# Side-chain changes in a minibinder against an Enterobius vermicularis phospholipid scramblase

The target was a phospholipid scramblase from the pinworm Enterobius vermicularis, possibly a single domain of it. The site combined a largely hydrophobic helical stretch with neighbouring loops and strands.

Target sequence: MEAAVQEAELSTLLKDSNYTILLKDGFSMSDRLDEVMLEILGYDSKRLLSGTMIQGQGVVLTTNGNRSFMEVGVTDEPQITLGKIYGPNRTLLHTVEFDEKDGDYGYWNIMKNGEQFIRVEVKKLTKIMPCLSALFKCCLCMKGDQELSYYSRDGQSQIGRTAPGICRTGKNVIVYFQPIASTEERLALLGTSILFVIEVLYPQYAKWVRLGETF

Starting 90-residue binder: SEPKTEEEKEYIIEQLEEIFDEIMEDEDKKEQFIDNSQEVLKKYVKDTPEQKKVRKKIRRLVRMIRSGAKLKDKKKALRELLLQIFKAFQ

Predicted structure:
Amino acid sequence: MEAAVQEAELSTLLKDSNYTILLKDGFSMSDRLDEVMLEILGYDSKRLLSGTMIQGQGVVLTTNGNRSFMEVGVTDEPQITLGKIYGPNRTLLHTVEFDEKDGDYGYWNIMKNGEQFIRVEVKKLTKIMPCLSALFKCCLCMKGDQELSYYSRDGQSQIGRTAPGICRTGKNVIVYFQPIASTEERLALLGTSILFVIEVLYPQYAKWVRLGETF
Amino acid sequence: SEPKTEEEKEYIIEQLEEIFDEIMEDEDKKEQFIDNSQEVLKKYVKDTPEQKKVRKKIRRLVRMIRSGAKLKDKKKALRELLLQIFKAFQ
């Protein structure tokens, strides 16, 4: 069994149309490397990947067989570069960079080899999800008010979306893939969605990664 | 943006129906849900034709909760409300 996943396993694990990123409530600032910070859930809420903090570095996603799937890395200047996305062997695949702002909308770029690979539109939610959140606020544990839409390099095709999830037991978002999204694009969207959760929606998690036990 | 596929809508509805089961088992959560519904009517529901239908469906569900209607009937009313919300705010 390889210590890192192979390309075919990446494709297999990312074959479904959507995945839930679930943050673990009560995650402690511990230097235990085996403590799970987040989980990736697939069909029927099956846990597919576990995310473990590496202090000062990022979050490593591993399979149920303990193989490395990917890593997202924090940066020293998250207001310029939101984060980094590494493949199973810690090869740097992408960075997520801030771009321009237009009113209530933000734009990010997912970079590959110094060039724009995916354009990300960041939108405030103003209609259905805020209404549902208000109606069910006695029981919803997530208050996300932003959504990401992902567009191919040429800007012509939407390839996915990240939106706040309905949650009974923890903070979460759901990443959605269009059928046309490639495995590499899906990996980029998943990694960007993790960074969105820990740096933007619930920044205490990225703070825990950066600061470790000195808290 | 807002949910766009029938699959996405159905997933959201199913999750909210499960949450609603929990709300209906707890008298404090029932009262909070009713209070929340009034806030929703005030803040989000305007006078467009489709949004007026949302208002009607909220009021119907609240009446059913207050009158102690059967859970299956309240969940049917909830589903109709959720579908109308998706329609009215698309």
């Amino acid at each position: 069994m390889e210590a890192a996943v192979q390309e075919a396993e990446l494709s297999t694990l990312l074959k479904d149309s959507n995945y839930t990123i679930l943050l673990k409530d009560g995650f402690s600032m511990s230097d235990r490397l085996d403590e799970v910070m987040l989980e990736i859930l697939g069909y029927d809420s099956k846990r597919l990947l576990s995310g473990t903090m590496i202090q000062g570095q990022g979050v490593v996603l591993t399979t149920n067989g303990n193989r490395s799937f990917m890593e997202v890395g924090v940066t020293d200047e998250p207001q310029i570069t939101l984060g980094k996305i590494y493949g199973p062997n810690r090869t740097l695949l992408h960075t997520v960079e801030f771009d321009e702002k237009d009113g209530d909308y933000g734009y990010w770029n997912i970079m590959k080899n110094g060039e724009q690979f995916i354009r990300v539109e960041v939108k405030k939610l103003t209609k259905i999800m805020p209404c549902l959140s208000a109606l069910f606020k006695c029981c919803l544990c997530m208050k996300g008010d932003q959504e990401l839409s992902y567009y191919s390099r040429d800007g012509q095709s939407q390839i996915g979306r990240t939106a706040p999830g309905i949650c009974r037991t923890g903070k979460n978002v759901i990443v959605y893939f269009q059928p046309i999204a490639s495995t590499e694009e899906r990996l980029a969207l998943l990694g960007t969605s993790i960074l969105f959760v820990i740096e933007v929606l619930y920044p205490q998690y990225a703070k825990w990664v950066r600061l470790g036990e000195t808290f | 943006s807002e949910p766009k596929t029938e699959e996405e809508k159905e997933y959201i509805i199913e999750q909210l129906e499960e949450i609603f089961d929990e709300i209906m088992e707890d008298e404090d959560k029932k009262e909070q849900f009713i209070d929340n519904s009034q806030e929703v009517l005030k803040k989000y529901v305007k006078d467009t034709p489709e949004q007026k239908k949302v208002r009607k469906k909220i009021r119907r569900l609240v009446r059913m909760i207050r009158s102690g209607a059967k859970l299956k009937d309240k969940k049917k009313a909830l589903r109709e409300l959720l579908l109308q919300i998706f329609k009215a705010f698309q």

The binder initially lay against target Ile128 to Cys139 and reached target Arg161, Ile166 and Arg168, using its N-terminal loop and helices 1, 2 and 4. All structures and binding outcomes here were predictions, with no experimental measurements behind them. Each mutant was compared with the parent, the best design up to that point. Below, residues numbered above 90 belong to the target, and the rest to the binder unless stated otherwise.

## 1. I19T and I85M

Ile19 in helix 1 packed against Phe136, Cys139 and Arg168, and Ile85 in helix 4 against Cys131 and Leu132. The two changes did essentially nothing to predicted binding, and the parent was retained. Thr19 exchanged Arg168 for Leu140, while Met85 added Leu135. Both apparently preserved enough nonpolar surface to cover the patch.

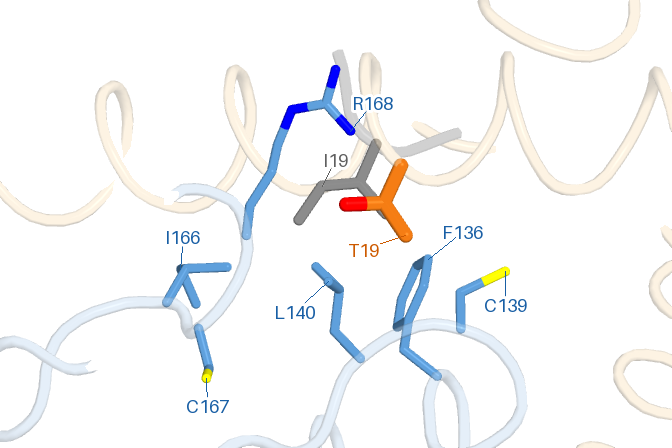
I19T near Phe136, Cys139 and Leu140, with the old side chain gray, the new one orange and target residues blue. Dashes in these pictures mark polar contacts in a single prediction; the text goes by what most predictions agree on, which may be fewer bonds.

## 2. I19D and K29W

Ile19 and helix 2 residue Lys29 both touched Cys139. After these changes, the binder was predicted to hold the target more loosely than the parent did. No reliable pose emerged. A charged aspartate beside Phe136 may have been costlier than threonine, although the bulky Trp29 could also have been responsible.

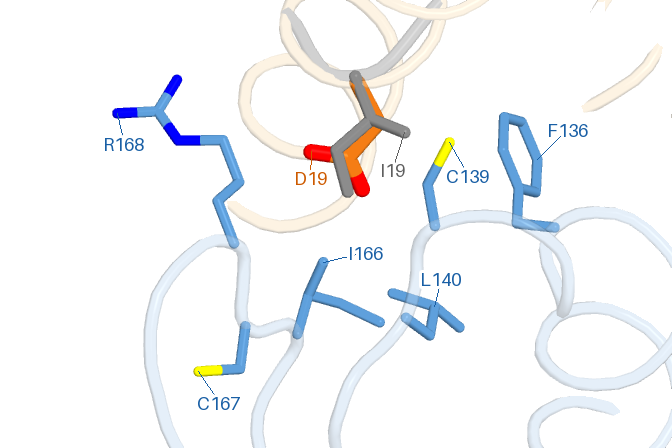
I19D overlaid on the parent's pose, near Phe136, Cys139 and Arg168.

## 3. L16A and I23M

In helix 1, Leu16 contacted Leu132, Phe136 and Ile166, while Ile23 contacted Phe136, Cys138 and Cys139. With both changed, the complex was expected to form less readily. Ala16 kept only Phe136 and Met23 only Cys139, suggesting that thinner hydrophobic packing caused the decline.

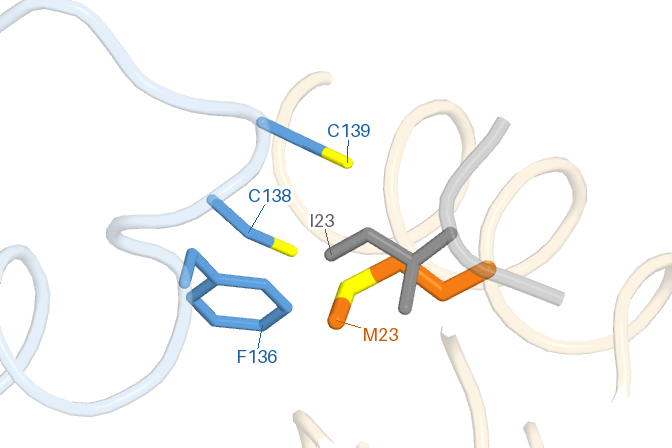
I23M beside Phe136, Cys138 and Cys139.

## 4. E2Y and L83K

Glu2, in the N-terminal loop, hydrogen-bonded to the backbone of Lys127, Ile128 and Met129; Leu83 in helix 4 made no stable target contact. Upon these changes, the modelled complex formed far more readily, and this mutant became the parent.

Tyr2 packed against Leu125, Met129, Arg161, Ala163 and Tyr176, hydrogen-bonded to Tyr176, and made a backbone hydrogen bond with Glu147. Elsewhere, Glu7 gained a hydrogen bond to target Ser17. Lys83 had no lasting contact, so the likelier cause was tyrosine, whose ring and hydroxyl suited a partly nonpolar, partly polar pocket.

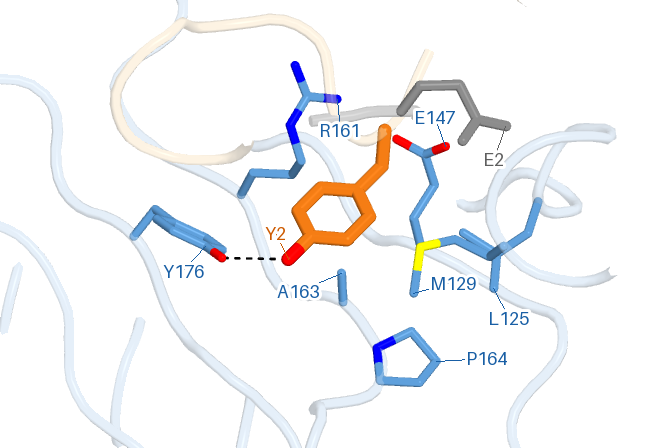
E2Y among Leu125, Met129, Glu147, Arg161 and Tyr176.

## 5. Q15F

Gln15 in helix 1 rested on Ile166. The Q15F mutant lost much of its predicted affinity. Its placement on the target was uncertain, so no contacts explained the result, though a rigid ring may have crowded the Ile166 loop.

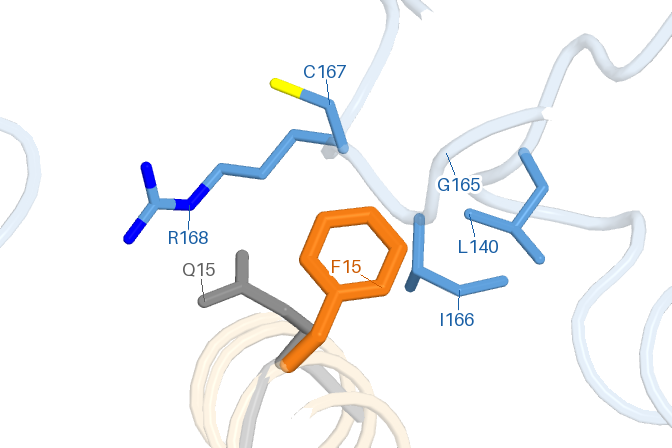
Q15F overlaid on the parent's pose, near Leu140, Ile166 and Arg168.

## 6. Y11F

Tyr11 in helix 1 packed against Ile174. The change had essentially no effect on computed binding and was not kept. Phe11 made the same contact, implying that the hydroxyl contributed little.

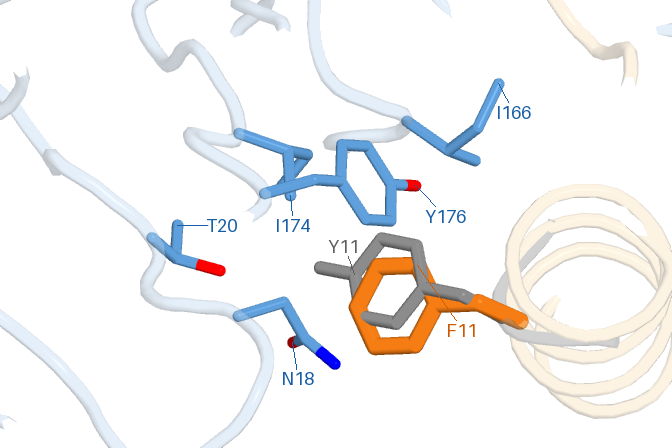
Y11F near Ile166, Ile174 and Tyr176.

## 7. E8G and F86W

Glu8 in helix 1 formed a salt bridge with Arg161 and lay against Tyr176; Phe86 in helix 4 touched Ile128. After both changes, the modelled binder held on far more loosely than the parent. Gly8 had no stable contact, Trp86 added Leu132, and Tyr2 lost Leu125, Met129 and its Glu147 bond. Removing the salt bridge, with a residue that favors helices poorly, plausibly unsettled the N-terminus, but tryptophan's bulk could not be excluded.

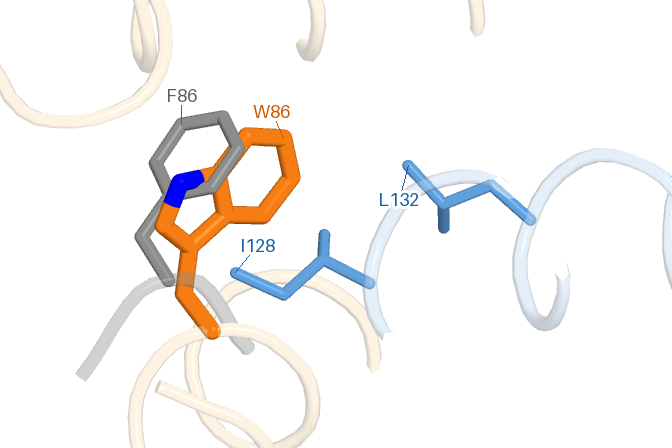
F86W beside Ile128 and Leu132.

## 8. Y2T and Y44V

Tyr2 occupied the pocket around Met129 and Tyr176, and Tyr44 in helix 2 covered Pro130 and Cys131. With these substitutions, the complex was expected to form far less readily. Thr2 moved to Gln158, and Val44 retained only Cys131. Both short, branched side chains probably lacked the reach of the rings they replaced.

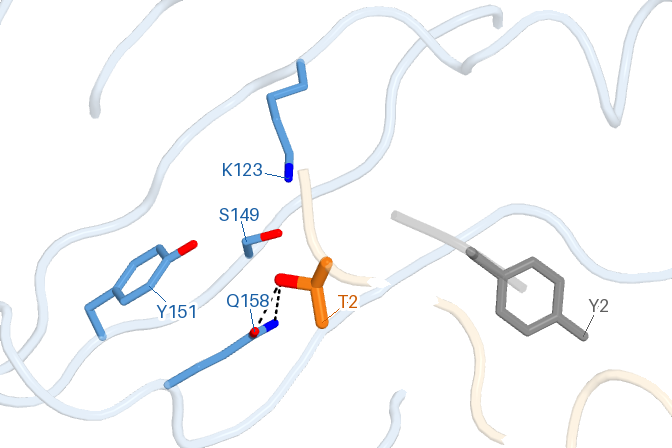
Y2T near Lys123 and Gln158, with the parent overlaid on the mutant's pose.

## 9. Y2R and L16V

Tyr2 lay against Arg161 in its pocket, and Leu16 bridged Leu132, Phe136 and Ile166. Upon this pair of changes, the complex was predicted to form far less readily. No dependable pose was obtained. Arg2 might have been repelled by Arg161, and valine might have underfilled the Leu16 site, but their effects were not separated.

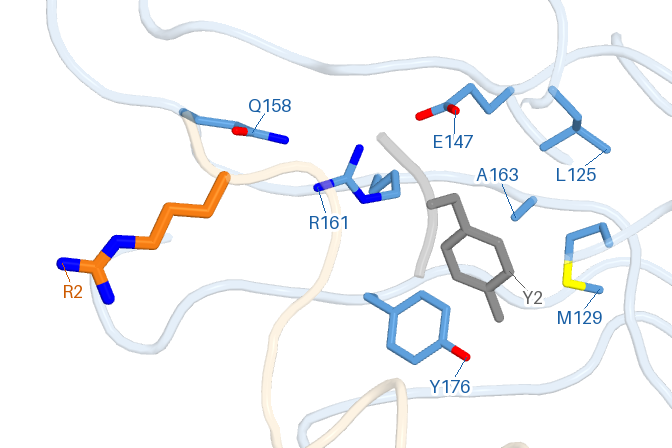
Y2R overlaid on the parent's pose, near Met129, Arg161 and Tyr176.

## 10. Y11F and Q51G

Tyr11 touched Ile174, whereas Gln51 in helix 3 had no persistent target contact. The double mutant gained predicted affinity and became the parent. Phe11 stayed on Ile174, Gly51 made no stable contact, and Phe89 picked up Cys131. Because Y11F alone had been neutral, the gain presumably came from Q51G or the combination, by a route the contacts did not establish.

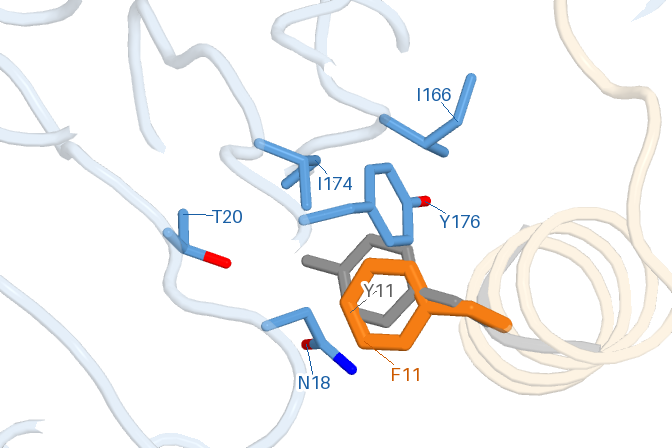
Y11F near Ile174, Tyr176 and target Asn18.

## 11. F89L

Phe89, at the end of helix 4, packed against Ile128 and Cys131. F89L improved predicted binding and was carried forward. Leu89 kept both contacts and added Lys127, while Val40 gained Cys131. The smaller, more flexible side chain probably fitted the target helix more closely.

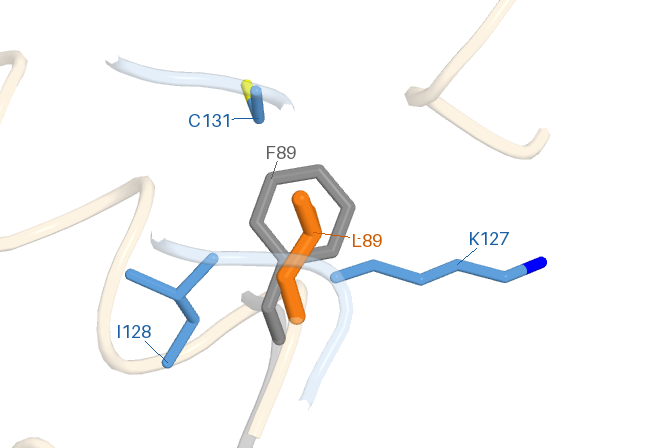
F89L beside Lys127, Ile128 and Cys131.

## 12. E7L and E18L

In helix 1, Glu7 hydrogen-bonded to target Ser17 and Asn18, and Glu18 formed a salt bridge with Arg168. After these changes, the binder was predicted to hold on far more loosely. Neither leucine made a stable contact, and Tyr2 lost its backbone bond with Thr126. These positions appeared to need polar groups, although either change could have dominated.

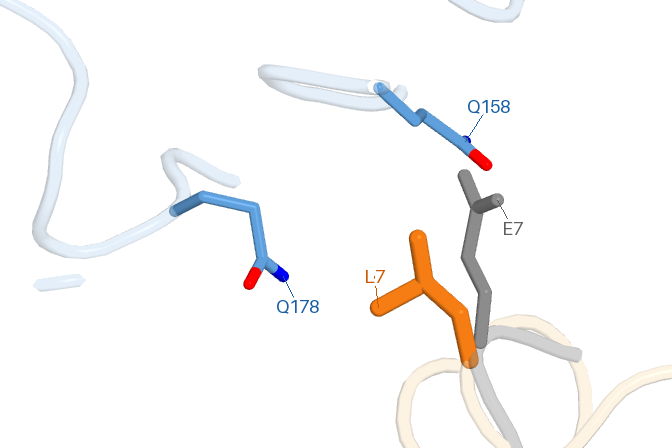
E7L near Gln158 and Gln178, with the parent overlaid on the mutant's pose.

## 13. K4A

Lys4, in the N-terminal loop, only grazed Arg161. With K4A, the complex was expected to form far less readily. Ala4 likewise grazed Arg161, but Tyr2 lost Leu125 and its backbone bonds with Thr126 and Glu147, while Phe11 and Glu14 met target Tyr43. Lysine's own contact could not explain the loss; it may have helped position the loop.

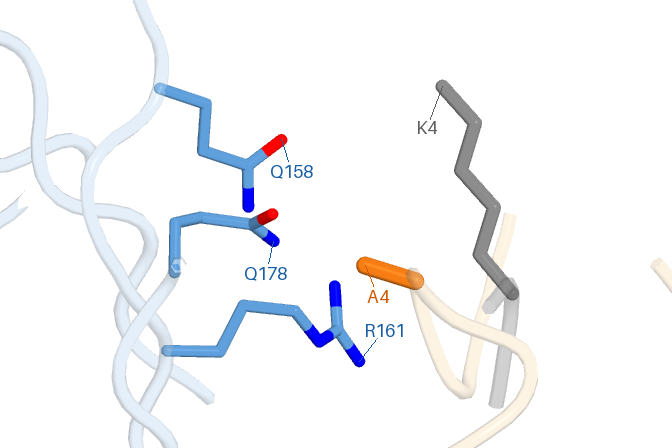
K4A near Gln158, Arg161 and Gln178.

## 14. Y2R and K72D

Tyr2 filled its pocket, while Lys72 in helix 4 had no regular target contact. Upon both changes, the modelled complex formed far less readily. Neither new residue engaged the target stably, and Pro3 lost Ile128. As in mutant 9, removal of the tyrosine was the likeliest cause, though it was again paired with another change.

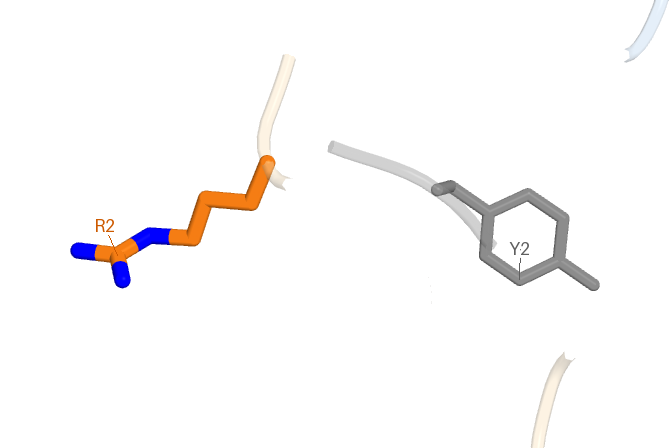
Y2R with the parent overlaid on the mutant's pose and no target residue close enough to draw.

## 15. E18Q and F86Y

Glu18 paired with Arg168, and Phe86 lay on Ile128. The mutant kept about the same predicted affinity and did not replace the parent. Gln18 hydrogen-bonded to Arg168, and Tyr86 remained on Ile128. A neutral polar partner thus seemed sufficient for this arginine, and the added hydroxyl seemed tolerated.

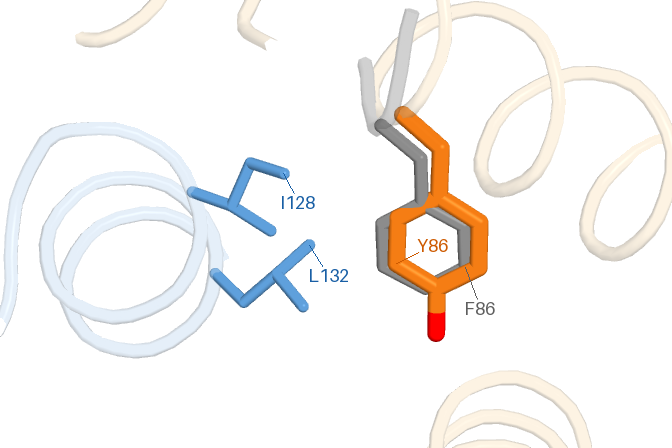
F86Y beside Ile128 and Leu132.

## 16. P3Y and F11L

Loop residue Pro3 packed against Ile128, and Phe11 against Ile174. Together, the changes greatly reduced predicted binding. Tyr3 only brushed Thr126, Leu11 only brushed target Asn18, and Tyr2 lost its hydrogen bonds with Thr126, Glu147 and Tyr176. Proline's rigidity may have oriented Tyr2, and reaching Ile174 may have required a ring.

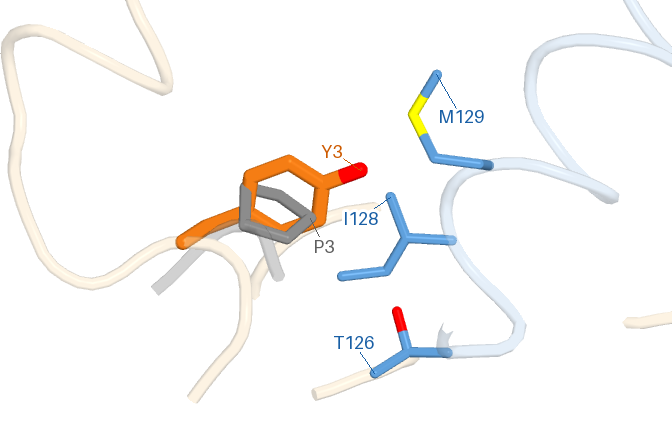
P3Y near Thr126, Ile128 and Met129.

## 17. Y2E

Tyr2 packed among Leu125, Met129, Glu147, Arg161, Ala163 and Tyr176. After reversion to glutamate, the binder was predicted to hold on far more loosely than the parent. Glu2 made no lasting contact, Pro3 lost Ile128, and Ile19 lost Phe136. This single change isolated the importance of Tyr2, which probably anchored the loop and steadied the wider interface.

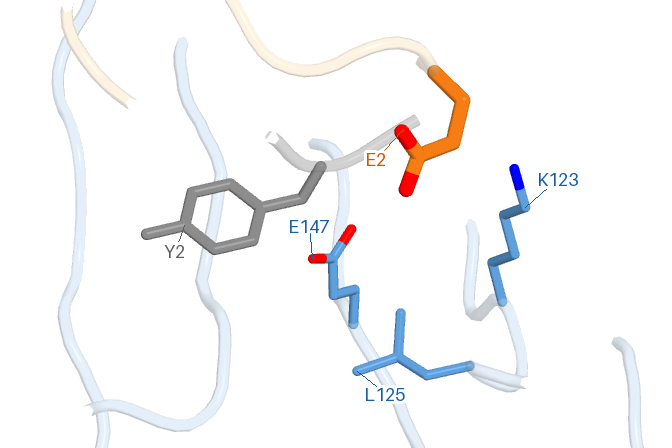
Y2E near Lys123, Leu125 and Glu147, with the parent overlaid on the mutant's pose.

## The best design and what the target favored

Mutant 11, carrying E2Y, Y11F, Q51G, L83K and F89L, was the best design. It had a confidently modelled interface and was predicted to bind far better than the starting design.

Final sequence: SYPKTEEEKEFIIEQLEEIFDEIMEDEDKKEQFIDNSQEVLKKYVKDTPEGKKVRKKIRRLVRMIRSGAKLKDKKKALRELLKQIFKALQ

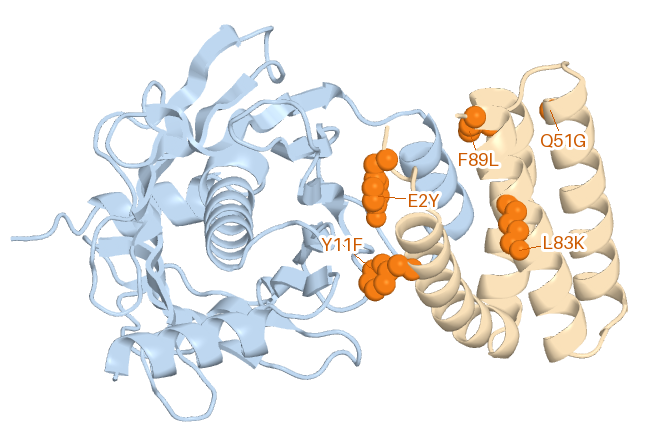
The final complex, with the target pale blue, the binder pale orange and side chains differing from the start as orange spheres.

The predictions most clearly favored tyrosine at binder position 2, packed between Met129, Arg161 and Tyr176, with Pro3 and Lys4 retained behind it. Along the target's hydrophobic stretch, they favored substantial nonpolar side chains: Leu16, Ile19 and Ile23 around Phe136, Tyr44 over Pro130, and leucine rather than phenylalanine at 89. Aromatic rings suited position 11 against Ile174 and position 86 against Ile128, with or without a hydroxyl.

Polar partners were favored at the margins: Glu7 for target Ser17 and Asn18, Glu8 for Arg161, and glutamate or glutamine at 18 for Arg168. The predictions argued directly against glutamate at 2, alanine at 4 and phenylalanine at 15. Less certainly, since the changes came in pairs, they also argued against threonine or arginine at 2, shortening Leu16, placing a charge at 19, or stripping the polar groups from 7, 8 and 18.